# Mutating a nanobody against a cyanobacterial glutathione S-transferase family protein

The starting design is a 123-residue nanobody (VHH) modelled against a glutathione S-transferase family protein from Cyanophyceae, possibly a single domain of it. All structures and all gains or losses in binding described here are computed predictions, unconfirmed by experiment.

Target sequence: MNQWVLFANATLGLGLFLEDRRDREMPRLLTPLNDILSEQPFLTGSELTVADVAVASYLYFAKLLLPIDFSDYPAVESYLERLSQRPAFRKTLGQR

Starting nanobody: QVQLVETGGGLVQAGGSLRLSCAASGSTSGINLVGWFRQAPGKEREFVATIVWSDGTAYYADSVKGRFTISRDNGKNMVYLQMHSLKPEDTAIYYCAALEIVLDDDPYFGVYWGQGTQVTVSS

A model of the two together, with the target as the first chain:
Amino acid sequence: MNQWVLFANATLGLGLFLEDRRDREMPRLLTPLNDILSEQPFLTGSELTVADVAVASYLYFAKLLLPIDFSDYPAVESYLERLSQRPAFRKTLGQR
Amino acid sequence: QVQLVETGGGLVQAGGSLRLSCAASGSTSGINLVGWFRQAPGKEREFVATIVWSDGTAYYADSVKGRFTISRDNGKNMVYLQMHSLKPEDTAIYYCAALEIVLDDDPYFGVYWGQGTQVTVSS
């Protein structure tokens, strides 16, 4: 079972969605991601994997739907920018 | 591509109940999570409730916990928000949103919104 997929579904989404916990949970969740992504381009190393799709999708979901700012996590921001330029990740989030 | 339509909004007195529905159509096989969000005039959008599509696990904002229940109908691509004990502060436009995640040979994700449904709770 992919640890990153479990992290995204069970932990990352919940920690970012709950407004009264976000200030405490966001550093706890994003600091380790930022540290990893400061050292390598993707979550598991030099290659894009399903882990990146799962984690990045929750980060985008939260960023689009909630008033969340990732400016304290520059490696996470760079990561999302790199992913957004790939054809599969440039598919527009549905506006009706 | 996923399309979402909310229904069930309306005017209700404080203490009353409403049930919101979110119908998902289009290419729905990749839906991972469906959530309800709300926005009152002049306020930021806030999370209300979410349900994990695969197993039905539900999560709630503290402000609605115990009063609202999110559920799904696996066979009809429907998600419901049952609201009880409504308060004037619950007045908002309620949106359903879906997170689609596809992890095959051409991986992608998408976030889709409905158009929203107005809930007005009079005091």

Residues are numbered sequentially along each chain, not by an antibody scheme.

The nanobody sits on a largely helical, hydrophobic surface. Its CDR3 residues A97, L99, I101, L103 and F109 spread along the target from V50 to L65, and framework residues F37 and W113 also cover target L65. In CDR1, N32 hydrogen-bonds to target Y58, while Y59 in CDR2 rests on target L14.

Each round is compared with the parent sequence, the best design up to that point.

## Round 1: L103H

L103H is far inferior by the score. The CDR3 leucine packs against target V50 and V53, whereas the histidine variant cannot be placed with confidence. A polar ring is probably a poor partner for two valines, and L103 stays.

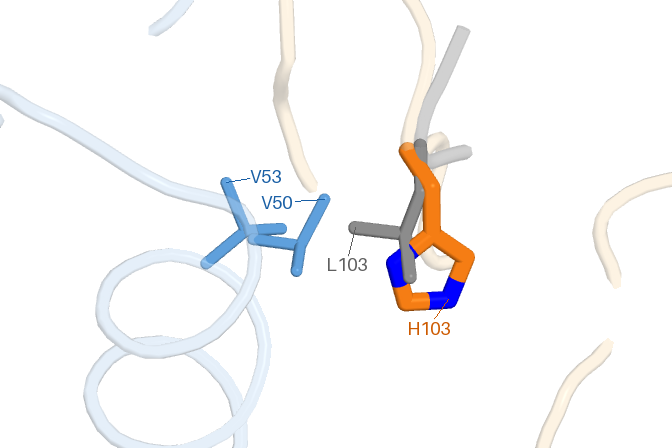
L103H beside target V50 and V53, with the old side chain gray, the new one orange and target residues blue, as in all the close-ups. Here and below, any dashes link polar atoms that lie close in one sampled model; the text goes by what most predictions agree on, which may be fewer bonds.

## Round 2: L99F

The predicted effect of L99F is negative. L99 in CDR3 lies against target S57, Y58 and F61, and phenylalanine leaves the binding mode uncertain. The site may accommodate a flexible aliphatic chain more easily than a rigid ring, so leucine remains.

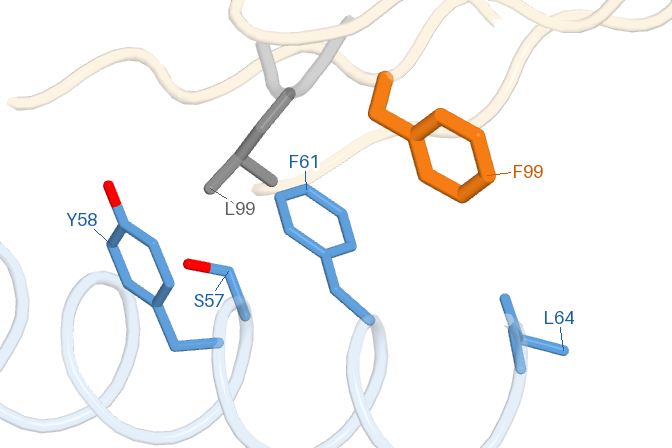
L99F with target S57, Y58, F61 and L64.

## Round 3: Y59L

Y59L comes out ahead in the prediction. The CDR2 tyrosine touches only target L14, but leucine also reaches F17 and L18, suggesting that a compact nonpolar chain nests better in this patch. Elsewhere, binder R45 gains a hydrogen bond to the backbone of target L65, T50 meets target F17, and Y112 meets target T92. Y59L joins the parent sequence.

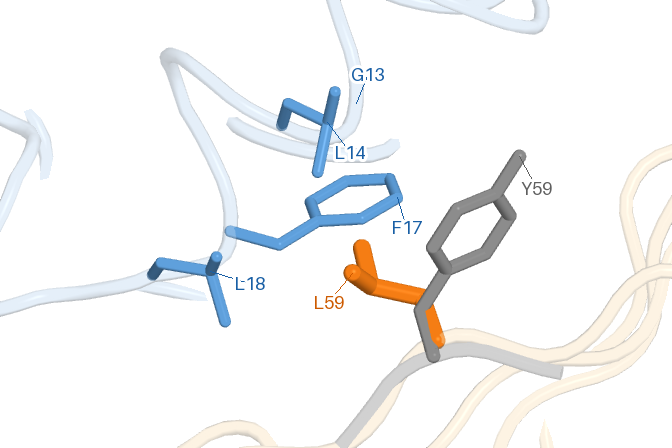
Y59L with target G13, L14, F17 and L18.

## Round 4: I101L

I101L is inferior by the score. This CDR3 side chain moves from target S57 and Y58 to V53 and F89. Some new packing appears elsewhere, but the hydrogen bonds from binder N32 to target Y58 and from R45 to the target L64 backbone disappear, and L59 leaves target L18. The cost may lie in this wider shift, and the variant is set aside.

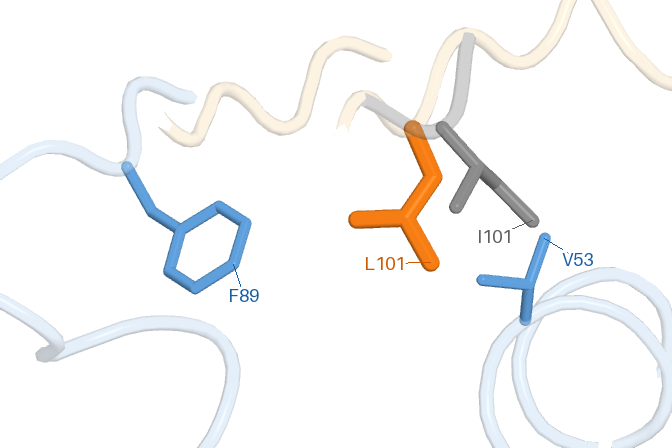
I101L with target V53 and F89, the old binder laid onto the new pose.

## Round 5: A97I+L99I+Y112W

Together, A97I+L99I+Y112W have a negative predicted effect. All three lie in CDR3. I97 still contacts target F61 and L65, and W112 still contacts T92, but I99 keeps only Y58 and F61. Both it and binder I101 lose target S57, and R45 loses its bond to the target L64 backbone. Relief of a like-charge pairing between binder E46 and target E19 apparently does not compensate. No single mutation can be blamed, and none is kept.

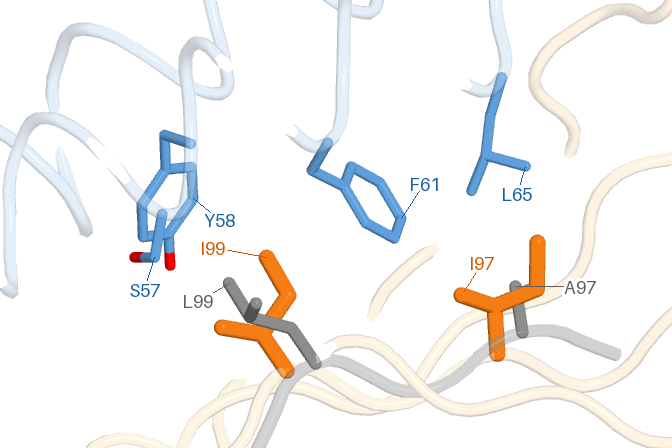
L99I and A97I with target S57, Y58, F61 and L65.

## Round 6: L33V+L59R+Y112S

L33V+L59R+Y112S falls far behind in the prediction and is discarded. In the parent sequence, L33 in CDR1 covers target F17, Y58 and F61, L59 covers L14, F17 and L18, and Y112 rests on T92. The variant has no reliable docked arrangement. Shrinking two side chains while putting a charge on a hydrophobic patch could explain this, though the effects cannot be separated.

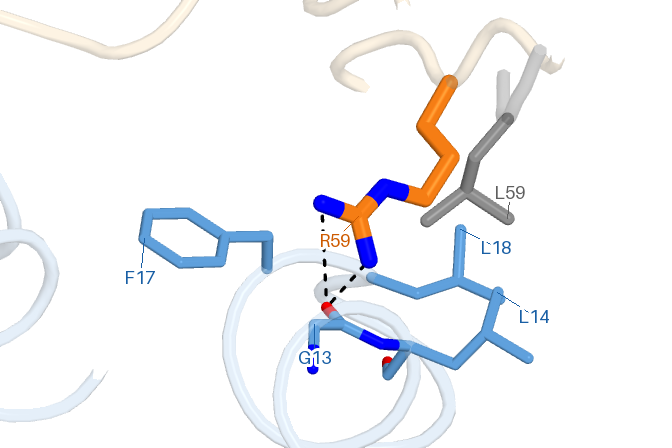
L59R with target G13, L14, F17 and L18.

## Round 7: G30N+N32D+I101L

G30N+N32D+I101L is superior by the score, and all three mutations enter the parent sequence. In CDR1, position 30 has no persistent target contact before or after, and D32 preserves the hydrogen bond to target Y58. L101 trades target S57 and Y58 for V53 and A54, while binder Y108 and Y112 lose target R90 and T92, respectively.

A carboxylate is a good acceptor for a tyrosine hydroxyl, but the contacts do not establish the source of the gain. Since I101L was unfavorable alone, its effect may depend on the accompanying mutations.

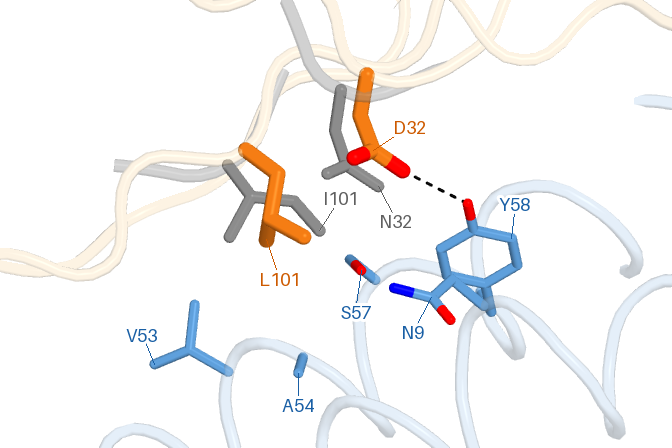
I101L and N32D with target N9, V53, A54, S57 and Y58.

## Round 8: A97Q

A97Q has a strongly negative predicted effect. The alanine at the base of CDR3 tucks against target F61 and L65, and with glutamine no dependable pose emerges. A longer, polar chain probably lacks both room and hydrogen-bond partners there. A97 stays.

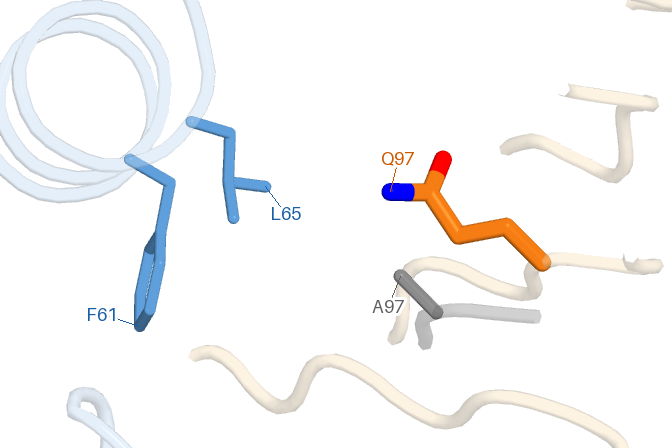
A97Q with target F61 and L65.

## Round 9: A97K

By the score, A97K is far inferior and is also dropped. Replacing the methyl group against target F61 and L65 with lysine again leaves the complex poorly defined. Burying a charge is costly, and both substitutions point to a snug, nonpolar site.

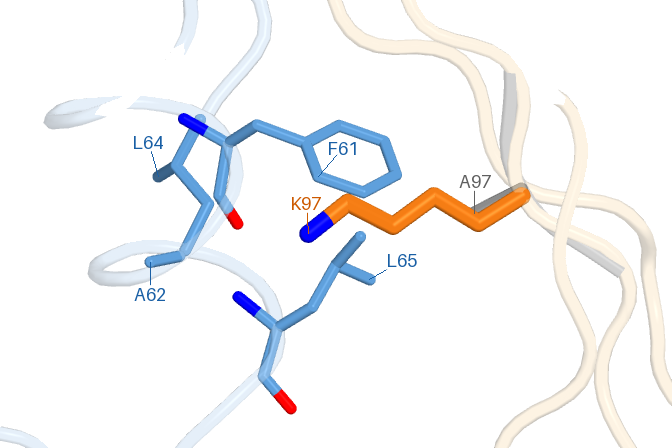
A97K with target F61, A62, L64 and L65, the variant laid onto the earlier design's pose.

## Round 10: L59I

L59I comes out behind in the prediction. Isoleucine keeps target L14 but loses F17 and L18, and binder L33 also loses target F17. The two isomers are similarly hydrophobic, so shape is the likely difference: leucine branches farther from the backbone and spans the patch. L59 is retained.

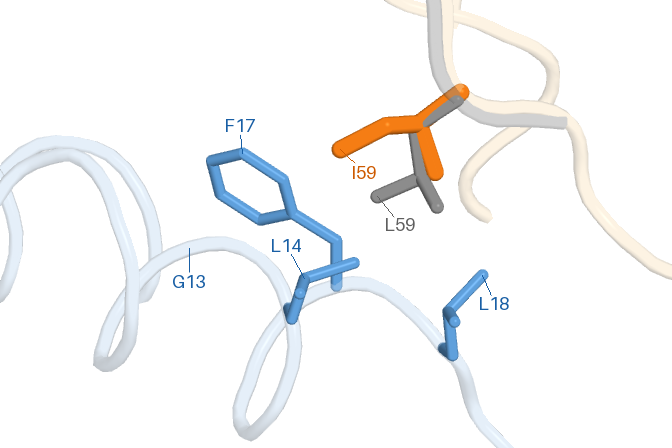
L59I with target G13, L14, F17 and L18.

## Round 11: F109N

The predicted effect of F109N is large and negative. F109 in CDR3 packs against target V53, A56, S57, Y60, F89 and T92, with a backbone hydrogen bond to T92. Asparagine hydrogen-bonds to S57 but packs only against S57 and F89. The new polar bond seems a poor exchange for broad nonpolar coverage, so F109 stays.

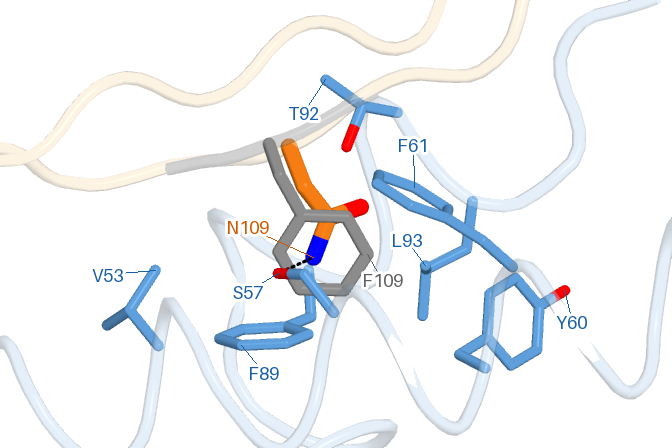
F109N with target V53, S57, Y60, F61, F89, T92 and L93.

## Round 12: T50R

T50R comes out ahead in the prediction and joins the parent sequence. At this CDR2 position, both threonine and arginine contact target F17. Binder Y108 regains target R90, while L33 loses target F17. Arginine can lay its long chain and flat charged tip against an aromatic ring, which may help, although the contacts alone do not explain the gain.

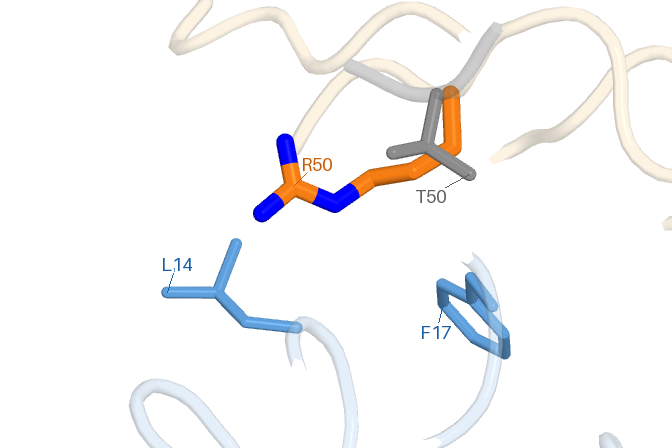
T50R with target L14 and F17.

## Round 13: D32G

D32G is inferior by the score. Aspartate hydrogen-bonds to target Y58, whereas glycine makes no lasting target contact. Losing that bond, perhaps along with some CDR1 rigidity, is the likely cost. D32 remains.

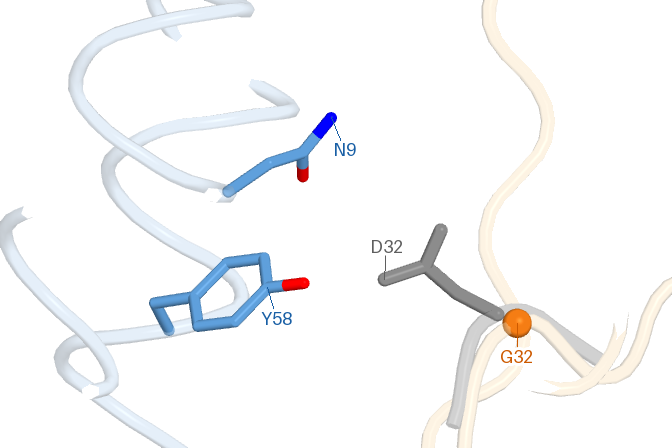
D32G with target N9 and Y58.

## Round 14: D32S+L99M+L103G

D32S+L99M+L103G lands far behind in the prediction and is not kept. M99 preserves leucine's contacts with target S57, Y58 and F61. However, S32 loses the bond to target Y58, and G103 gives up target V5, V50, V53 and A54. Binder R50 gains a hydrogen bond to the target N9 backbone, while Y108 and W113 lose target R90 and G94, respectively. The losses at 32 and 103 are plausible causes, but neither is isolated here.

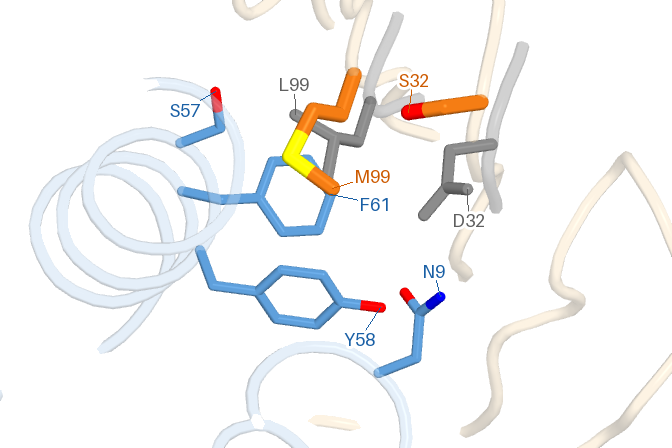
L99M and D32S with target N9, S57, Y58 and F61.

## Round 15: F109I

F109I has a negative predicted effect. Isoleucine holds on to target V53, A56, S57 and F89 and the backbone hydrogen bond with A88. It loses target Y60 and the backbone bond with R90, and binder L103 loses target V5. The drop is smaller than with asparagine, suggesting that hydrophobicity does part of the job and the ring's reach adds the rest. F109 is retained.

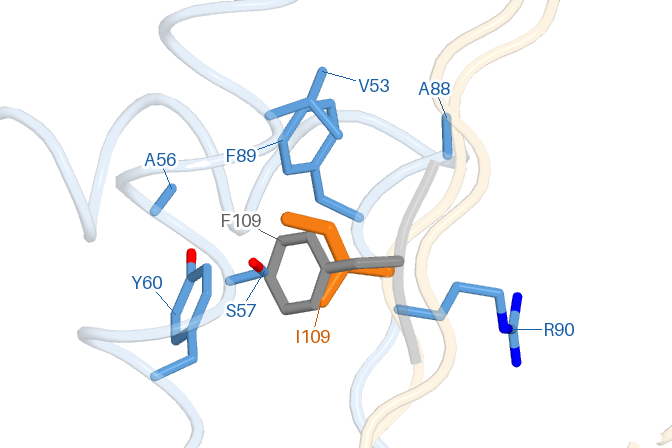
F109I with target V53, A56, S57, Y60, A88, F89 and R90.

## Round 16: V111F

V111F is inferior by the score. The CDR3 valine contacts target F61 and L64, and its backbone hydrogen-bonds with those of target R90 and T92. Phenylalanine adds target S57 and Y60 but loses both bonds, while binder L99 loses target S57 and W113 loses target G94. The bulk probably pushes the paired backbones apart, and V111 stays.

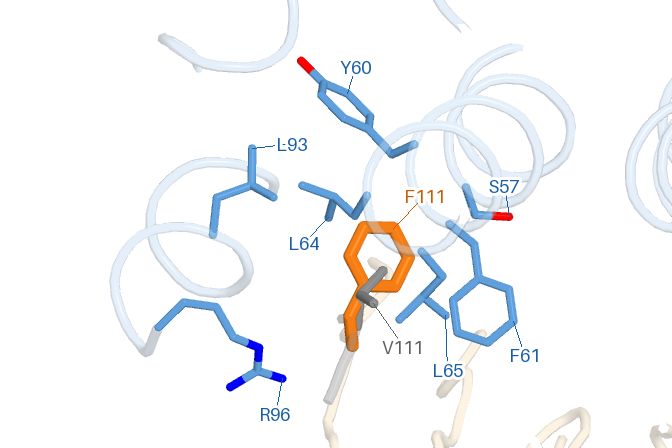
V111F with target S57, Y60, F61, L64, L65, L93 and R96.

## Round 17: L101V+F109V+Y112D

For L101V+F109V+Y112D, the predicted effect is strongly negative. In the parent sequence, L101 covers target V53 and A54, F109 spans the site between target V53 and F89, and Y112 rests on target T92. With all three shortened and one made charged, the nanobody has no convincing placement. Lost CDR3 packing is a reasonable inference, but the individual shares are unknown. None is carried forward.

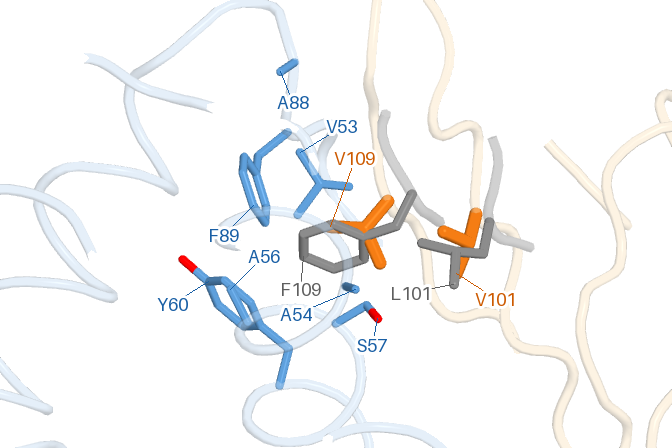
F109V and L101V with target V53, A54, A56, S57, Y60, A88 and F89.

## Round 18: L101P

L101P comes out behind in the prediction. Leucine packs against target V53 and A54, while proline only grazes V53 and S57. Binder Y108 shifts from target R90 to T92, and F109 gains a backbone hydrogen bond to target T92 and contact with L93. Proline's short reach and constrained backbone may rearrange the loop unfavorably, so L101 remains.

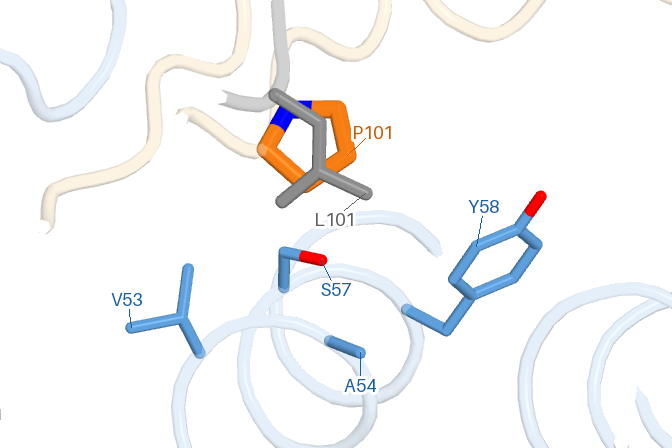
L101P with target V53, A54, S57 and Y58.

## The resulting design

The best design is the one from round 12, carrying G30N+N32D+T50R+Y59L+I101L. It is far superior to the start by the score, and its modelled interface is moderately confident.

Final nanobody: QVQLVETGGGLVQAGGSLRLSCAASGSTSNIDLVGWFRQAPGKEREFVARIVWSDGTALYADSVKGRFTISRDNGKNMVYLQMHSLKPEDTAIYYCAALELVLDDDPYFGVYWGQGTQVTVSS

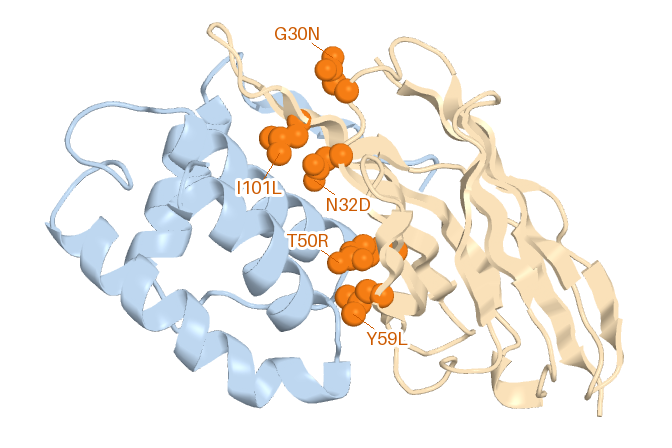
The whole final complex, with the target pale blue, the binder pale orange and side chains that differ from the start as orange spheres.

## What this target wants from a binder

The predictions favor closely fitted nonpolar side chains along the target surface from V50 to L65. In CDR3, that means a small alanine at 97 against target F61 and L65, leucine at 99 against S57, Y58 and F61, and leucine at 103 against V50 and V53. Phenylalanine at 109 bridges target V53, Y60 and F89, and a compact valine at 111 allows backbone pairing with target R90 and T92. Leucine at 101 is supported only alongside the CDR1 mutations. Framework F37, R45 and W113 contact target L65, but are never varied.

Around that core, the predictions favor leucine at 59 on target L14, F17 and L18, arginine at 50 against target F17, and a hydrogen-bond partner for target Y58 at 32, here aspartate.

They disfavor polar or charged side chains at 97, 103 and 109, larger rings at 99 and 111, isoleucine at 59 or 109, proline at 101 and glycine at 32. On this target, a side chain's shape appears to matter alongside its hydrophobicity, and extra contacts can come at the expense of backbone pairing.